# A minibinder for a phosphopantetheine-binding protein, mutation by mutation

The starting design is an 86-residue helical minibinder that rests its third and fourth helices against a phosphopantetheine-binding protein from Pseudomonadota.

Target sequence: MNETVLLRCIGKTAPYISSFSLDDRFVDLDFDSLRFIQLIVQLEHALGVEFDDEKLNPTSFERIGDLLAYLETLTPSAASAPEKNSLGQDQ

Starting binder sequence: PSKREKKFIKKLAEIMKEYYEKNKGKKEDKEFDEERIKNFLKEFPDMSDETALDALEIASKKLGLNIQDFYIEFYRQLRKFRKENQ

Backbone model:
């Protein structure tokens, strides 16, 4: 679930990227600090979490997989059915 | 964008230009005017995070500038402001 949300948010933030994987580095995907912060905001809203202030810098995560691992530390119980329930929770 | 959002973008661009001019030529110890940002945010207390970040992008394109440390500090101030106004 966190992976699906992460990949969706990356697609929204960087629509110019046609393919990417957990092994890709953010620097190779043209993520500057502004685009990275935009991604953080979308993830915080989608997952109901708040990033640590120290993690707002794009140098905090080398690869997409590193960010996923961090999200797992913030949402250990996120495996619950997402239950968007067609109530317009889609982002 | 709305009339209010256009005003937000315009004032944000002014602040970003001031920051750039004050700090150009510096490699370190850049000065970030927290009081200026706090007063600016007080004028627009209901602006969402997404709208504010969109405004940063629009203002940056208008100025032809990419001020990466400003974006991070601005977002930190935005989070602080929201906590103070809960």
């Amino acid at each position: 679930m966190n992976e699906t949300v992460l990949l969706r948010c990356i697609g929204k933030t960087a629509p110019y990227i046609s393919s990417f994987s957990l092994d890709d580095r953010f620097v190779d995907l043209d993520f500057d600090s502004l685009r990275f912060i935009q991604l953080i905001v979308q993830l915080e809203h989608a997952l109901g979490v708040e990033f640590d202030d120290e993690k707002l810098n794009p140098t905090s995560f080398e690869r997409i997989g590193d960010l996923l691992a961090y999200l797992e530390t913030l949402t250990p119980s996120a495996a619950s059915a997402p239950e968007k329930n067609s109530l317009g929770q889609d982002q | 964008p709305s009339k209010r959002e256009k005003k937000f973008i315009k004032k944000l661009a002014e602040i970003m230009k001031e920051y750039y001019e004050k700090n150009k030529g510096k490699k370190e110890d850049k000065e970030f005017d927290e009081e200026r940002i706090k007063n600016f945010l007080k004028e627009f207390p209901d602006m969402s995070d997404e709208t504010a970040l969109d405004a940063l992008e629009i203002a940056s394109k208008k100025l032809g500038l990419n001020i990466q440390d400003f974006y991070i500090e601005f977002y930190r101030q935005l989070r602080k402001f929201r906590k103070e106004n809960q």

All structures and binding outcomes here are computed; none is measured.

On binder helix 3, Leu53 lies against target Ile37, Gln38 and Val41. Binder Leu56 and Glu57 touch target Leu34, and Glu57 hydrogen-bonds to target Gln38. Along helix 4, binder Gln68 meets target Asp32 and Ser33, while binder Tyr71, Ile72 and Tyr75 cover a largely hydrophobic stretch. Binder Arg76, Arg79 and Lys83 then face an acidic patch around target Glu50 and Asp53.

Each round mutates the current lead, the best binder so far, beginning with this one.

## Round 1: Leu53Met/Lys83Gln

Binder Leu53 touches target Ile37, Gln38 and Val41, and binder Lys83 forms a salt bridge with target Glu50. In predicted binding, Leu53Met/Lys83Gln roughly matches the current lead and is not kept.

Met53 touches only target Ile37, and Gln83 has no lasting contact. The salt bridge at position 83 therefore seems dispensable here.

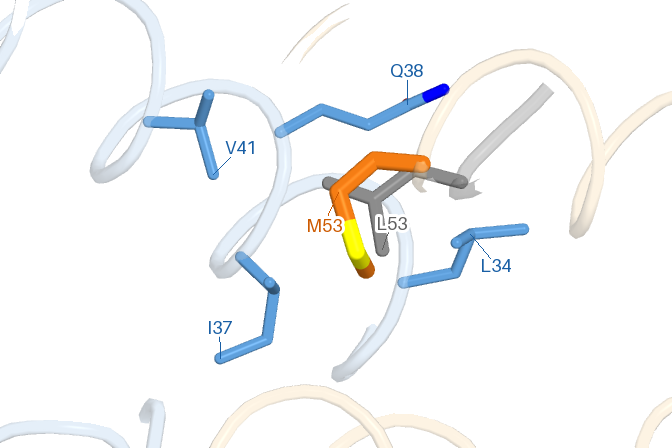
Leu53Met, with the old side chain in gray, the new one in orange, and target Leu34, Ile37, Gln38 and Val41 in blue. Dashes in these pictures mark polar contacts in a single prediction; the text counts only contacts that most of the models share.

## Round 2: Glu50Lys/Arg79Glu

Both mutations reverse a charge. Binder Glu50 grazes target Val41 and His45. Binder Arg79 forms salt bridges with target Glu50 and Asp53, hydrogen-bonds to the target's Phe51 backbone and touches its Leu56. For predicted binding, the pair is highly detrimental and is discarded.

The variant cannot be placed reliably on the target. Glu79 is probably repelled by the acidic patch, though Lys50 may contribute.

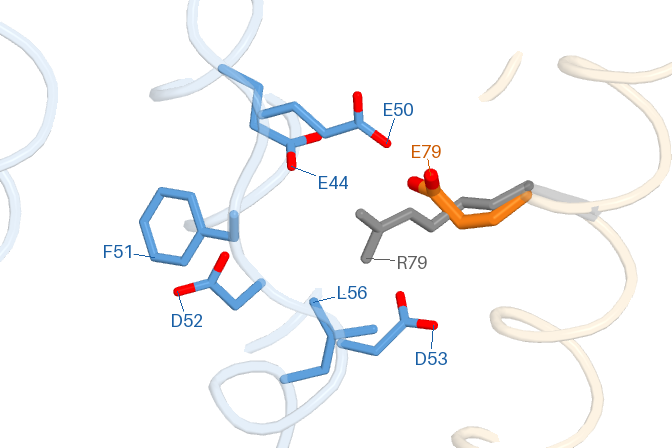
Arg79Glu, with the variant overlaid on the earlier pose, beside target Glu44, Glu50, Phe51, Asp52, Asp53 and Leu56.

## Round 3: Asp49Ser

Binder Asp49, on helix 3, only brushes target Val41 and His45. If serine is introduced, binding is expected to stay about the same, so the current lead stands.

Ser49 rests against target Val41. With aspartate so loosely engaged in this design, there is presumably little to lose.

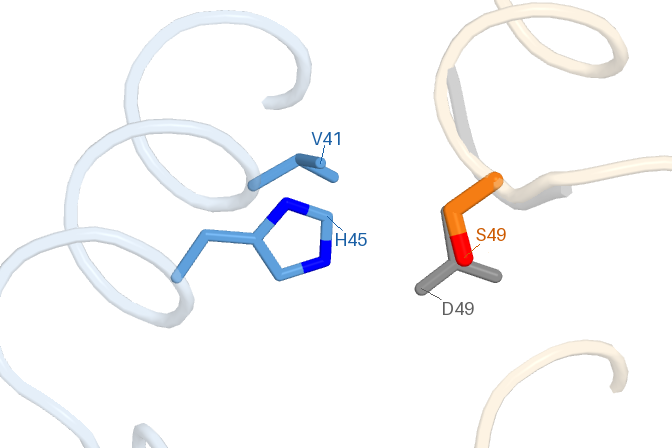
Asp49Ser beside target Val41 and His45.

## Round 4: Tyr75Glu/Lys83Arg

Binder Tyr75 covers target Ile37, Val41 and Leu56 and hydrogen-bonds to target Glu44; binder Lys83 pairs with target Glu50. Following Tyr75Glu/Lys83Arg, the binder is predicted to bind far more weakly, and the pair is dropped.

No dependable pose emerges. Arginine preserves the charge at position 83, so the likelier cause is Glu75, which brings a carboxylate to a hydrophobic surface.

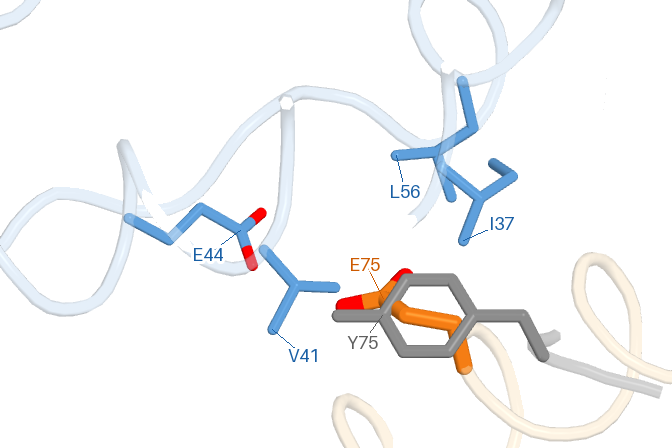
Tyr75Glu beside target Ile37, Val41, Glu44 and Leu56.

## Round 5: Arg79Phe

An aromatic ring replaces binder Arg79, which contacts target Glu50, Phe51, Asp53 and Leu56. Modelling finds that Arg79Phe hurts binding badly, and it is not kept.

Again the pose is uncertain, this time from a single mutation. Phenylalanine can supply neither salt bridges nor a side-chain hydrogen bond, which suggests that these polar interactions anchor the binder.

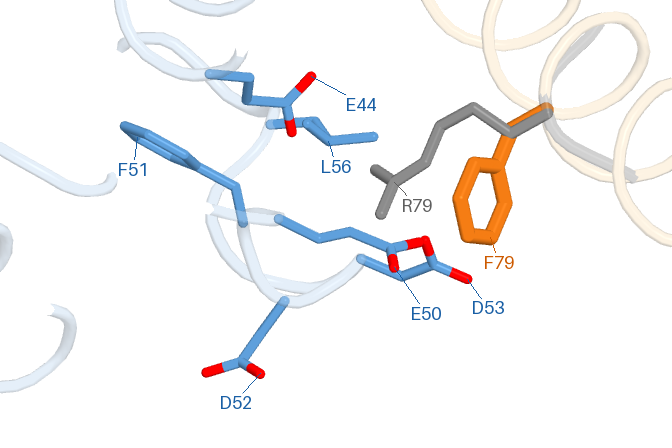
Arg79Phe, with the variant overlaid on the earlier pose, beside target Glu44, Glu50, Phe51, Asp52, Asp53 and Leu56.

## Round 6: Arg79Lys

Lysine now replaces the same arginine between target Glu50 and Asp53. The computed outcome leaves the complex about as stable as before, and the current lead stays.

Lys79 forms salt bridges with target Glu44 and Glu50 and keeps the bond to the target's Phe51 backbone. Taken with glutamate and phenylalanine, this implies that the site needs a positive hydrogen-bond donor, whose exact partners can vary.

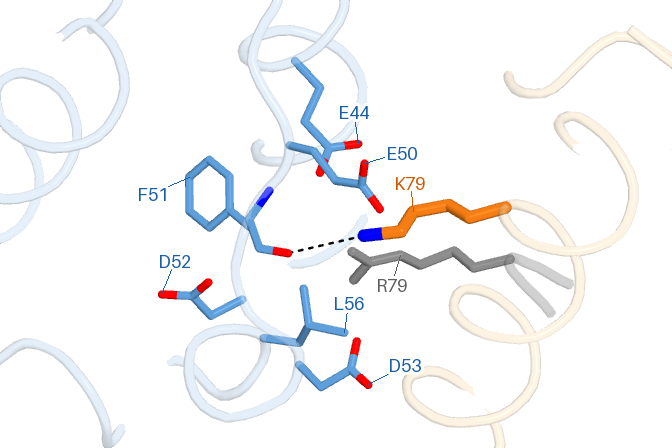
Arg79Lys beside target Glu44, Glu50, Phe51, Asp52, Asp53 and Leu56.

## Round 7: Asp54Asn/Tyr75Trp

Binder Asp54, on helix 3, skims target Gln38, while binder Tyr75 contacts target Ile37, Val41, Glu44 and Leu56. In predicted binding, Asp54Asn/Tyr75Trp outperforms the starting design and becomes the current lead.

Asn54 makes no persistent contact, and Trp75 lies on target Ile37 and Val41. Binder Leu53 and Ile72 leave target Ile37, and binder Glu57 leaves target Leu34. The broad indole may cover the hydrophobic surface better, but removing a negative charge near an acidic target could also help.

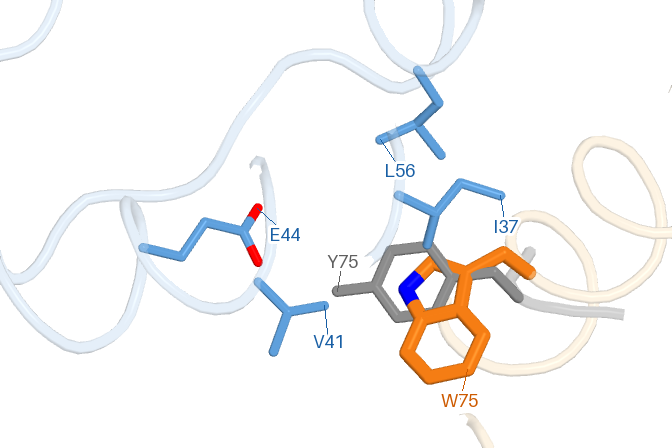
Tyr75Trp beside target Ile37, Val41, Glu44 and Leu56.

## Round 8: Phe8Met/Arg76Lys

Binder Phe8, on helix 1, has no regular target contact; binder Arg76 hydrogen-bonds to the backbone of target Asp53. For predicted binding, Phe8Met/Arg76Lys is about neutral and is not carried forward.

Met8 stays out of the interface, and Lys76 touches target Asp53 without the hydrogen bond. That bond appears unnecessary, at least while the charge remains.

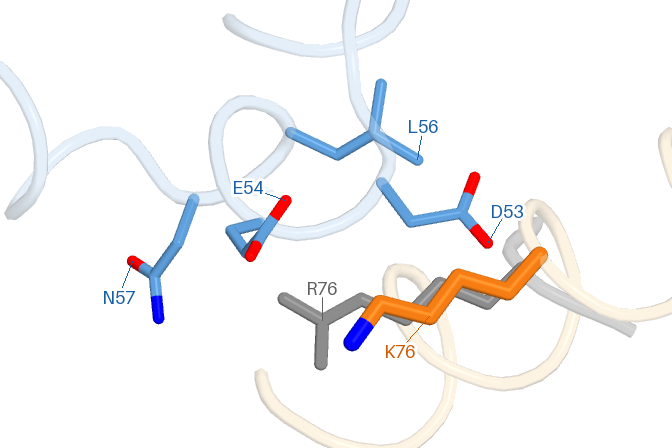
Arg76Lys beside target Asp53, Glu54, Leu56 and Asn57.

## Round 9: Gln68Glu/Arg76His

Binder Gln68 touches target Asp32 and hydrogen-bonds with both the side chain and backbone of target Ser33; binder Arg76 bonds to target Asp53. If Gln68Glu/Arg76His is introduced, binding is expected to weaken sharply, so the current lead stands.

Glu68 still bonds to target Ser33 but loses the bonds involving backbone atoms, and His76 touches target Asp53 and Leu56. A hydrogen bond from binder Asn66 to target Asp32 also disappears. Repulsion between Glu68 and that aspartate is plausible, as is a cost from losing the charge at position 76.

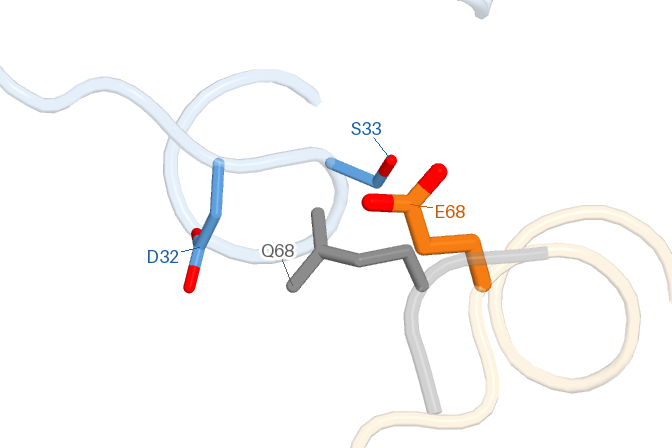
Gln68Glu beside target Asp32 and Ser33.

## Round 10: Lys6Glu/Trp75Tyr

Binder Lys6, on helix 1, lies outside the interface; binder Trp75 covers target Ile37 and Val41. Following Lys6Glu/Trp75Tyr, the binder is predicted to bind more weakly, and the pair is dropped.

Tyr75 recovers its original contacts, while binder Asn66 loses its bond to target Asp32. Because Asn54 is still present, this hints that tryptophan contributed in round 7, although the charge reversal at position 6 clouds the comparison.

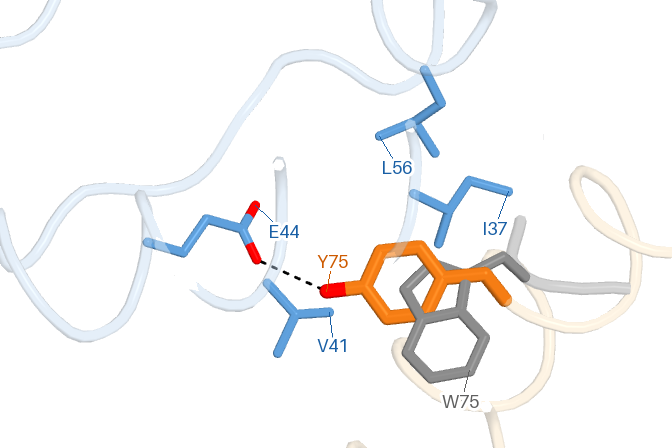
Trp75Tyr beside target Ile37, Val41, Glu44 and Leu56.

## Round 11: Arg36Lys/Gln68Asn

Binder Arg36, on helix 2, has no lasting target contact; binder Gln68 engages target Asp32 and Ser33. In the model, Arg36Lys/Gln68Asn neither helps nor hurts binding appreciably, and it is not kept.

Lys36 remains unengaged. Asn68 leaves target Asp32 but bonds to the side chain and backbone of target Ser33, which binder Tyr71 now also touches. A shorter neutral amide seems adequate.

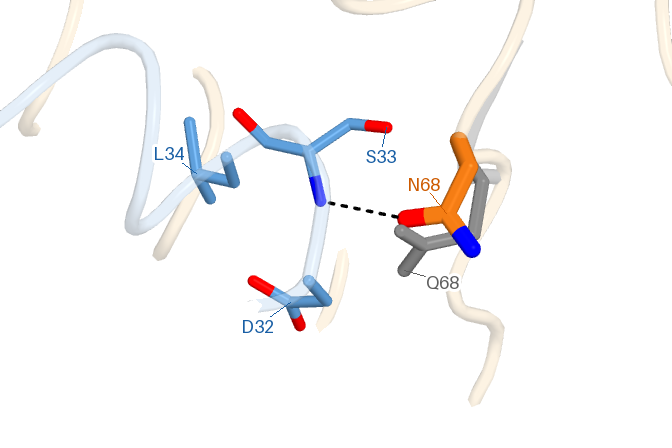
Gln68Asn beside target Asp32, Ser33 and Leu34.

## Round 12: Asp49Thr

In the current lead, binder Asp49 sits against target Val41 and His45 and hydrogen-bonds to the histidine. Asp49Thr is computed to destabilize the complex greatly and is discarded.

Thr49 retains only target Val41. Despite some added packing elsewhere, binder Asn66 and Arg76 lose their bonds to target Asp32 and Asp53. Serine may have been tolerated in round 3 because there was then no His45 bond to lose; threonine's branching also tends to suit helices poorly.

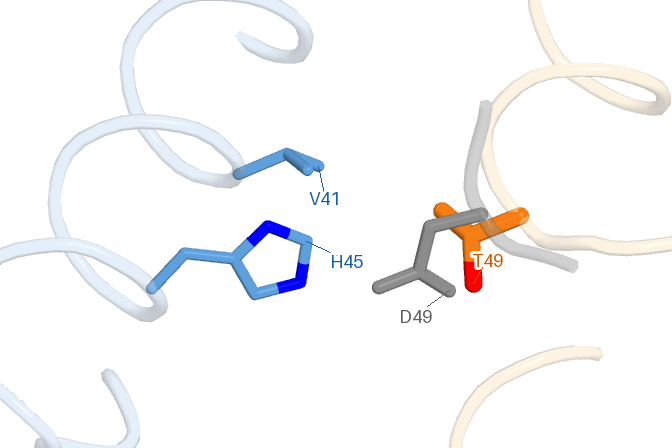
Asp49Thr beside target Val41 and His45.

## Round 13: Leu53Met

Binder Leu53 now touches target Gln38 and Val41, and methionine is tried alone. In predicted binding, Leu53Met falls far below the current lead and is not kept.

Met53 trades target Val41 for Ile37, and binder Glu57 regains target Leu34. Methionine also left Val41 in round 1 without evident cost, so the contacts do not explain the difference. Perhaps Trp75, which shares this surface, makes the fit less forgiving.

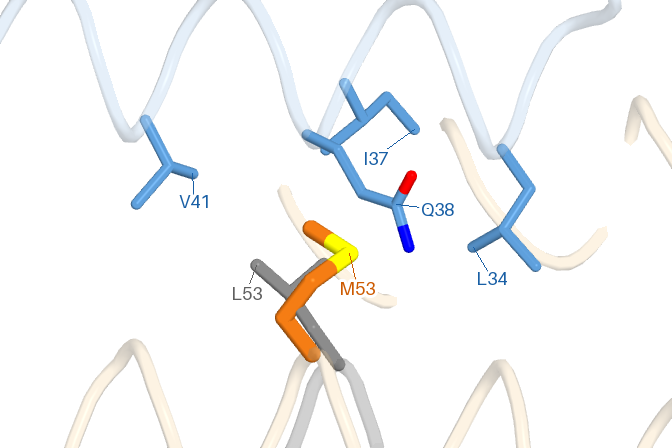
Leu53Met beside target Leu34, Ile37, Gln38 and Val41.

## Round 14: Gln68Tyr/Trp75Ile

Binder Gln68 hydrogen-bonds with target Ser33, and binder Trp75 spans target Ile37 and Val41. For predicted binding, Gln68Tyr/Trp75Ile is strongly detrimental, and the current lead stays.

Tyr68 touches target Ser33 without hydrogen bonds, and Ile75 reaches only target Ile37. Neighboring contacts rearrange, with binder Asp49 leaving target Val41. Lost hydrogen bonding, reduced hydrophobic cover or both could be responsible.

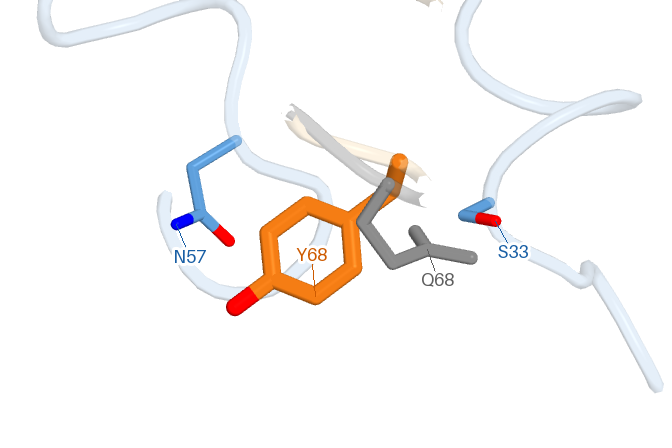
Gln68Tyr, with the old binder overlaid on the new pose, beside target Ser33 and Asn57.

## Round 15: Glu34Ile/Asp49Glu

Binder Glu34, on helix 2, is outside the interface; binder Asp49 engages target Val41 and His45. If Glu34Ile/Asp49Glu is introduced, binding is expected to weaken greatly, so neither is kept.

Ile34 finds no steady partner, and Glu49 keeps only target Val41. Among other shifts, binder Arg79 loses its salt bridge with target Glu50. As with threonine, the bond to target His45 is gone, suggesting that aspartate's length matters in this lead, though an effect of Ile34 cannot be excluded.

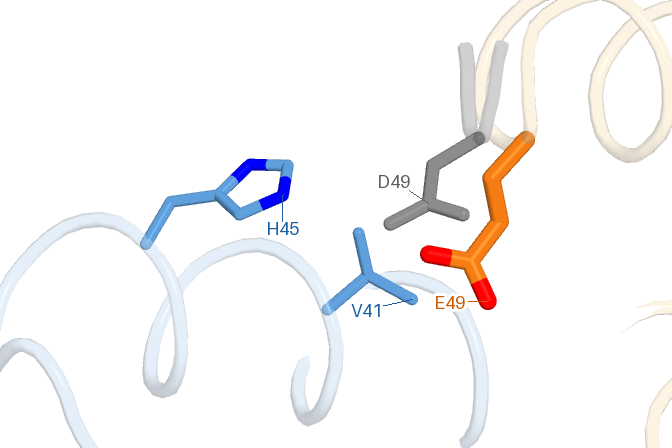
Asp49Glu beside target Val41 and His45.

## Round 16: Gln68Asn

Binder Gln68, against target Asp32 and Ser33, is now shortened on its own. Following Gln68Asn, the binder is predicted to bind about as strongly as before, and glutamine stays.

Asn68 touches target Ser33 and bonds to its backbone. Both asparagine variants keep this bond, whereas the glutamate and tyrosine variants lack it, so it may be the important one.

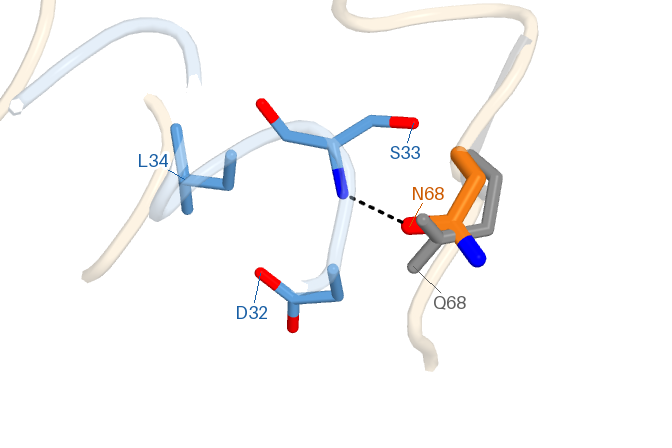
Gln68Asn beside target Asp32, Ser33 and Leu34.

## Round 17: Asn66Arg

Binder Asn66, in the loop before helix 4, hydrogen-bonds to target Asp32. Asn66Arg is computed to stabilize the complex and joins the current lead.

Arg66 forms a salt bridge with target Asp32, to which binder Gln68 now also hydrogen-bonds, and binder Glu57 regains target Leu34. Giving the aspartate a positive partner probably secures this end of the interface.

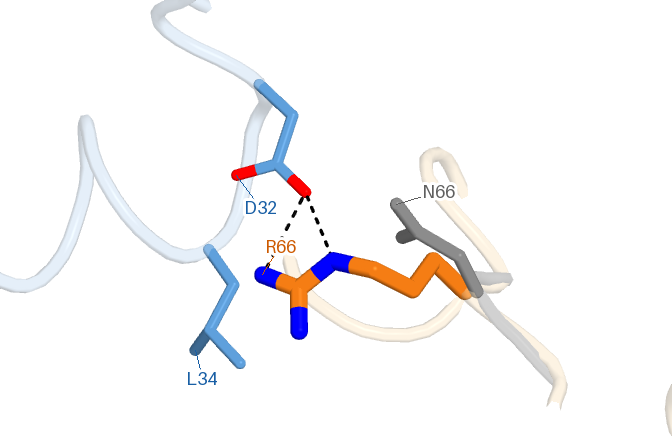
Asn66Arg beside target Asp32 and Leu34.

## The final design: Asp54Asn/Asn66Arg/Tyr75Trp

The best design carries the mutations from rounds 7 and 17. Its interface is modelled with confidence, and its predicted binding is far better than the starting design's.

Final binder sequence: PSKREKKFIKKLAEIMKEYYEKNKGKKEDKEFDEERIKNFLKEFPDMSDETALNALEIASKKLGLRIQDFYIEFWRQLRKFRKENQ

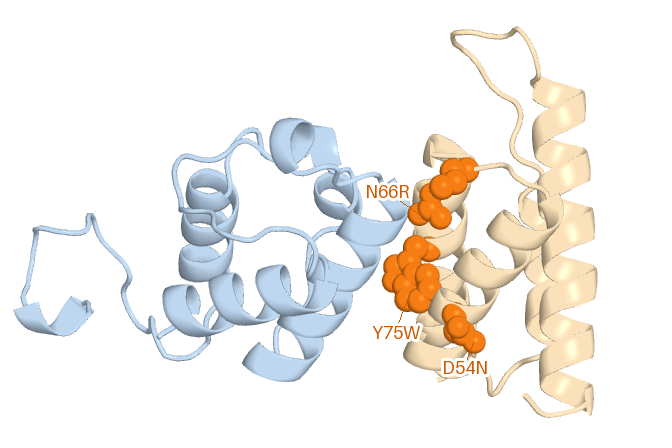
The whole final complex, with the target in pale blue, the binder in pale orange and the side chains that differ from the start as orange spheres.

## What this target wants from a binder

The predictions favor a hydrophobic center flanked by positive charges. In the center, they prefer tryptophan at binder position 75, over target Ile37 and Val41, with leucine beside it at 53. Binder Leu56, Glu57, Tyr71 and Ile72 extend the interface but are untested.

On one flank, position 79 needs arginine or lysine facing the acidic patch around target Glu50, while positions 76 and 83 appear to tolerate lysine and glutamine, respectively. On the other, the predictions favor arginine at 66 for target Asp32 and a neutral amide at 68 for target Ser33. Aspartate is preferred at 49 once it bonds to target His45.

The predictions argue against removing the positive charge at 79 and, with Asn54 and Trp75 present, against threonine at 49 or methionine at 53. Less directly, paired mutations warn against glutamate at 49, 68 or 75, tyrosine at 68 and isoleucine at 75.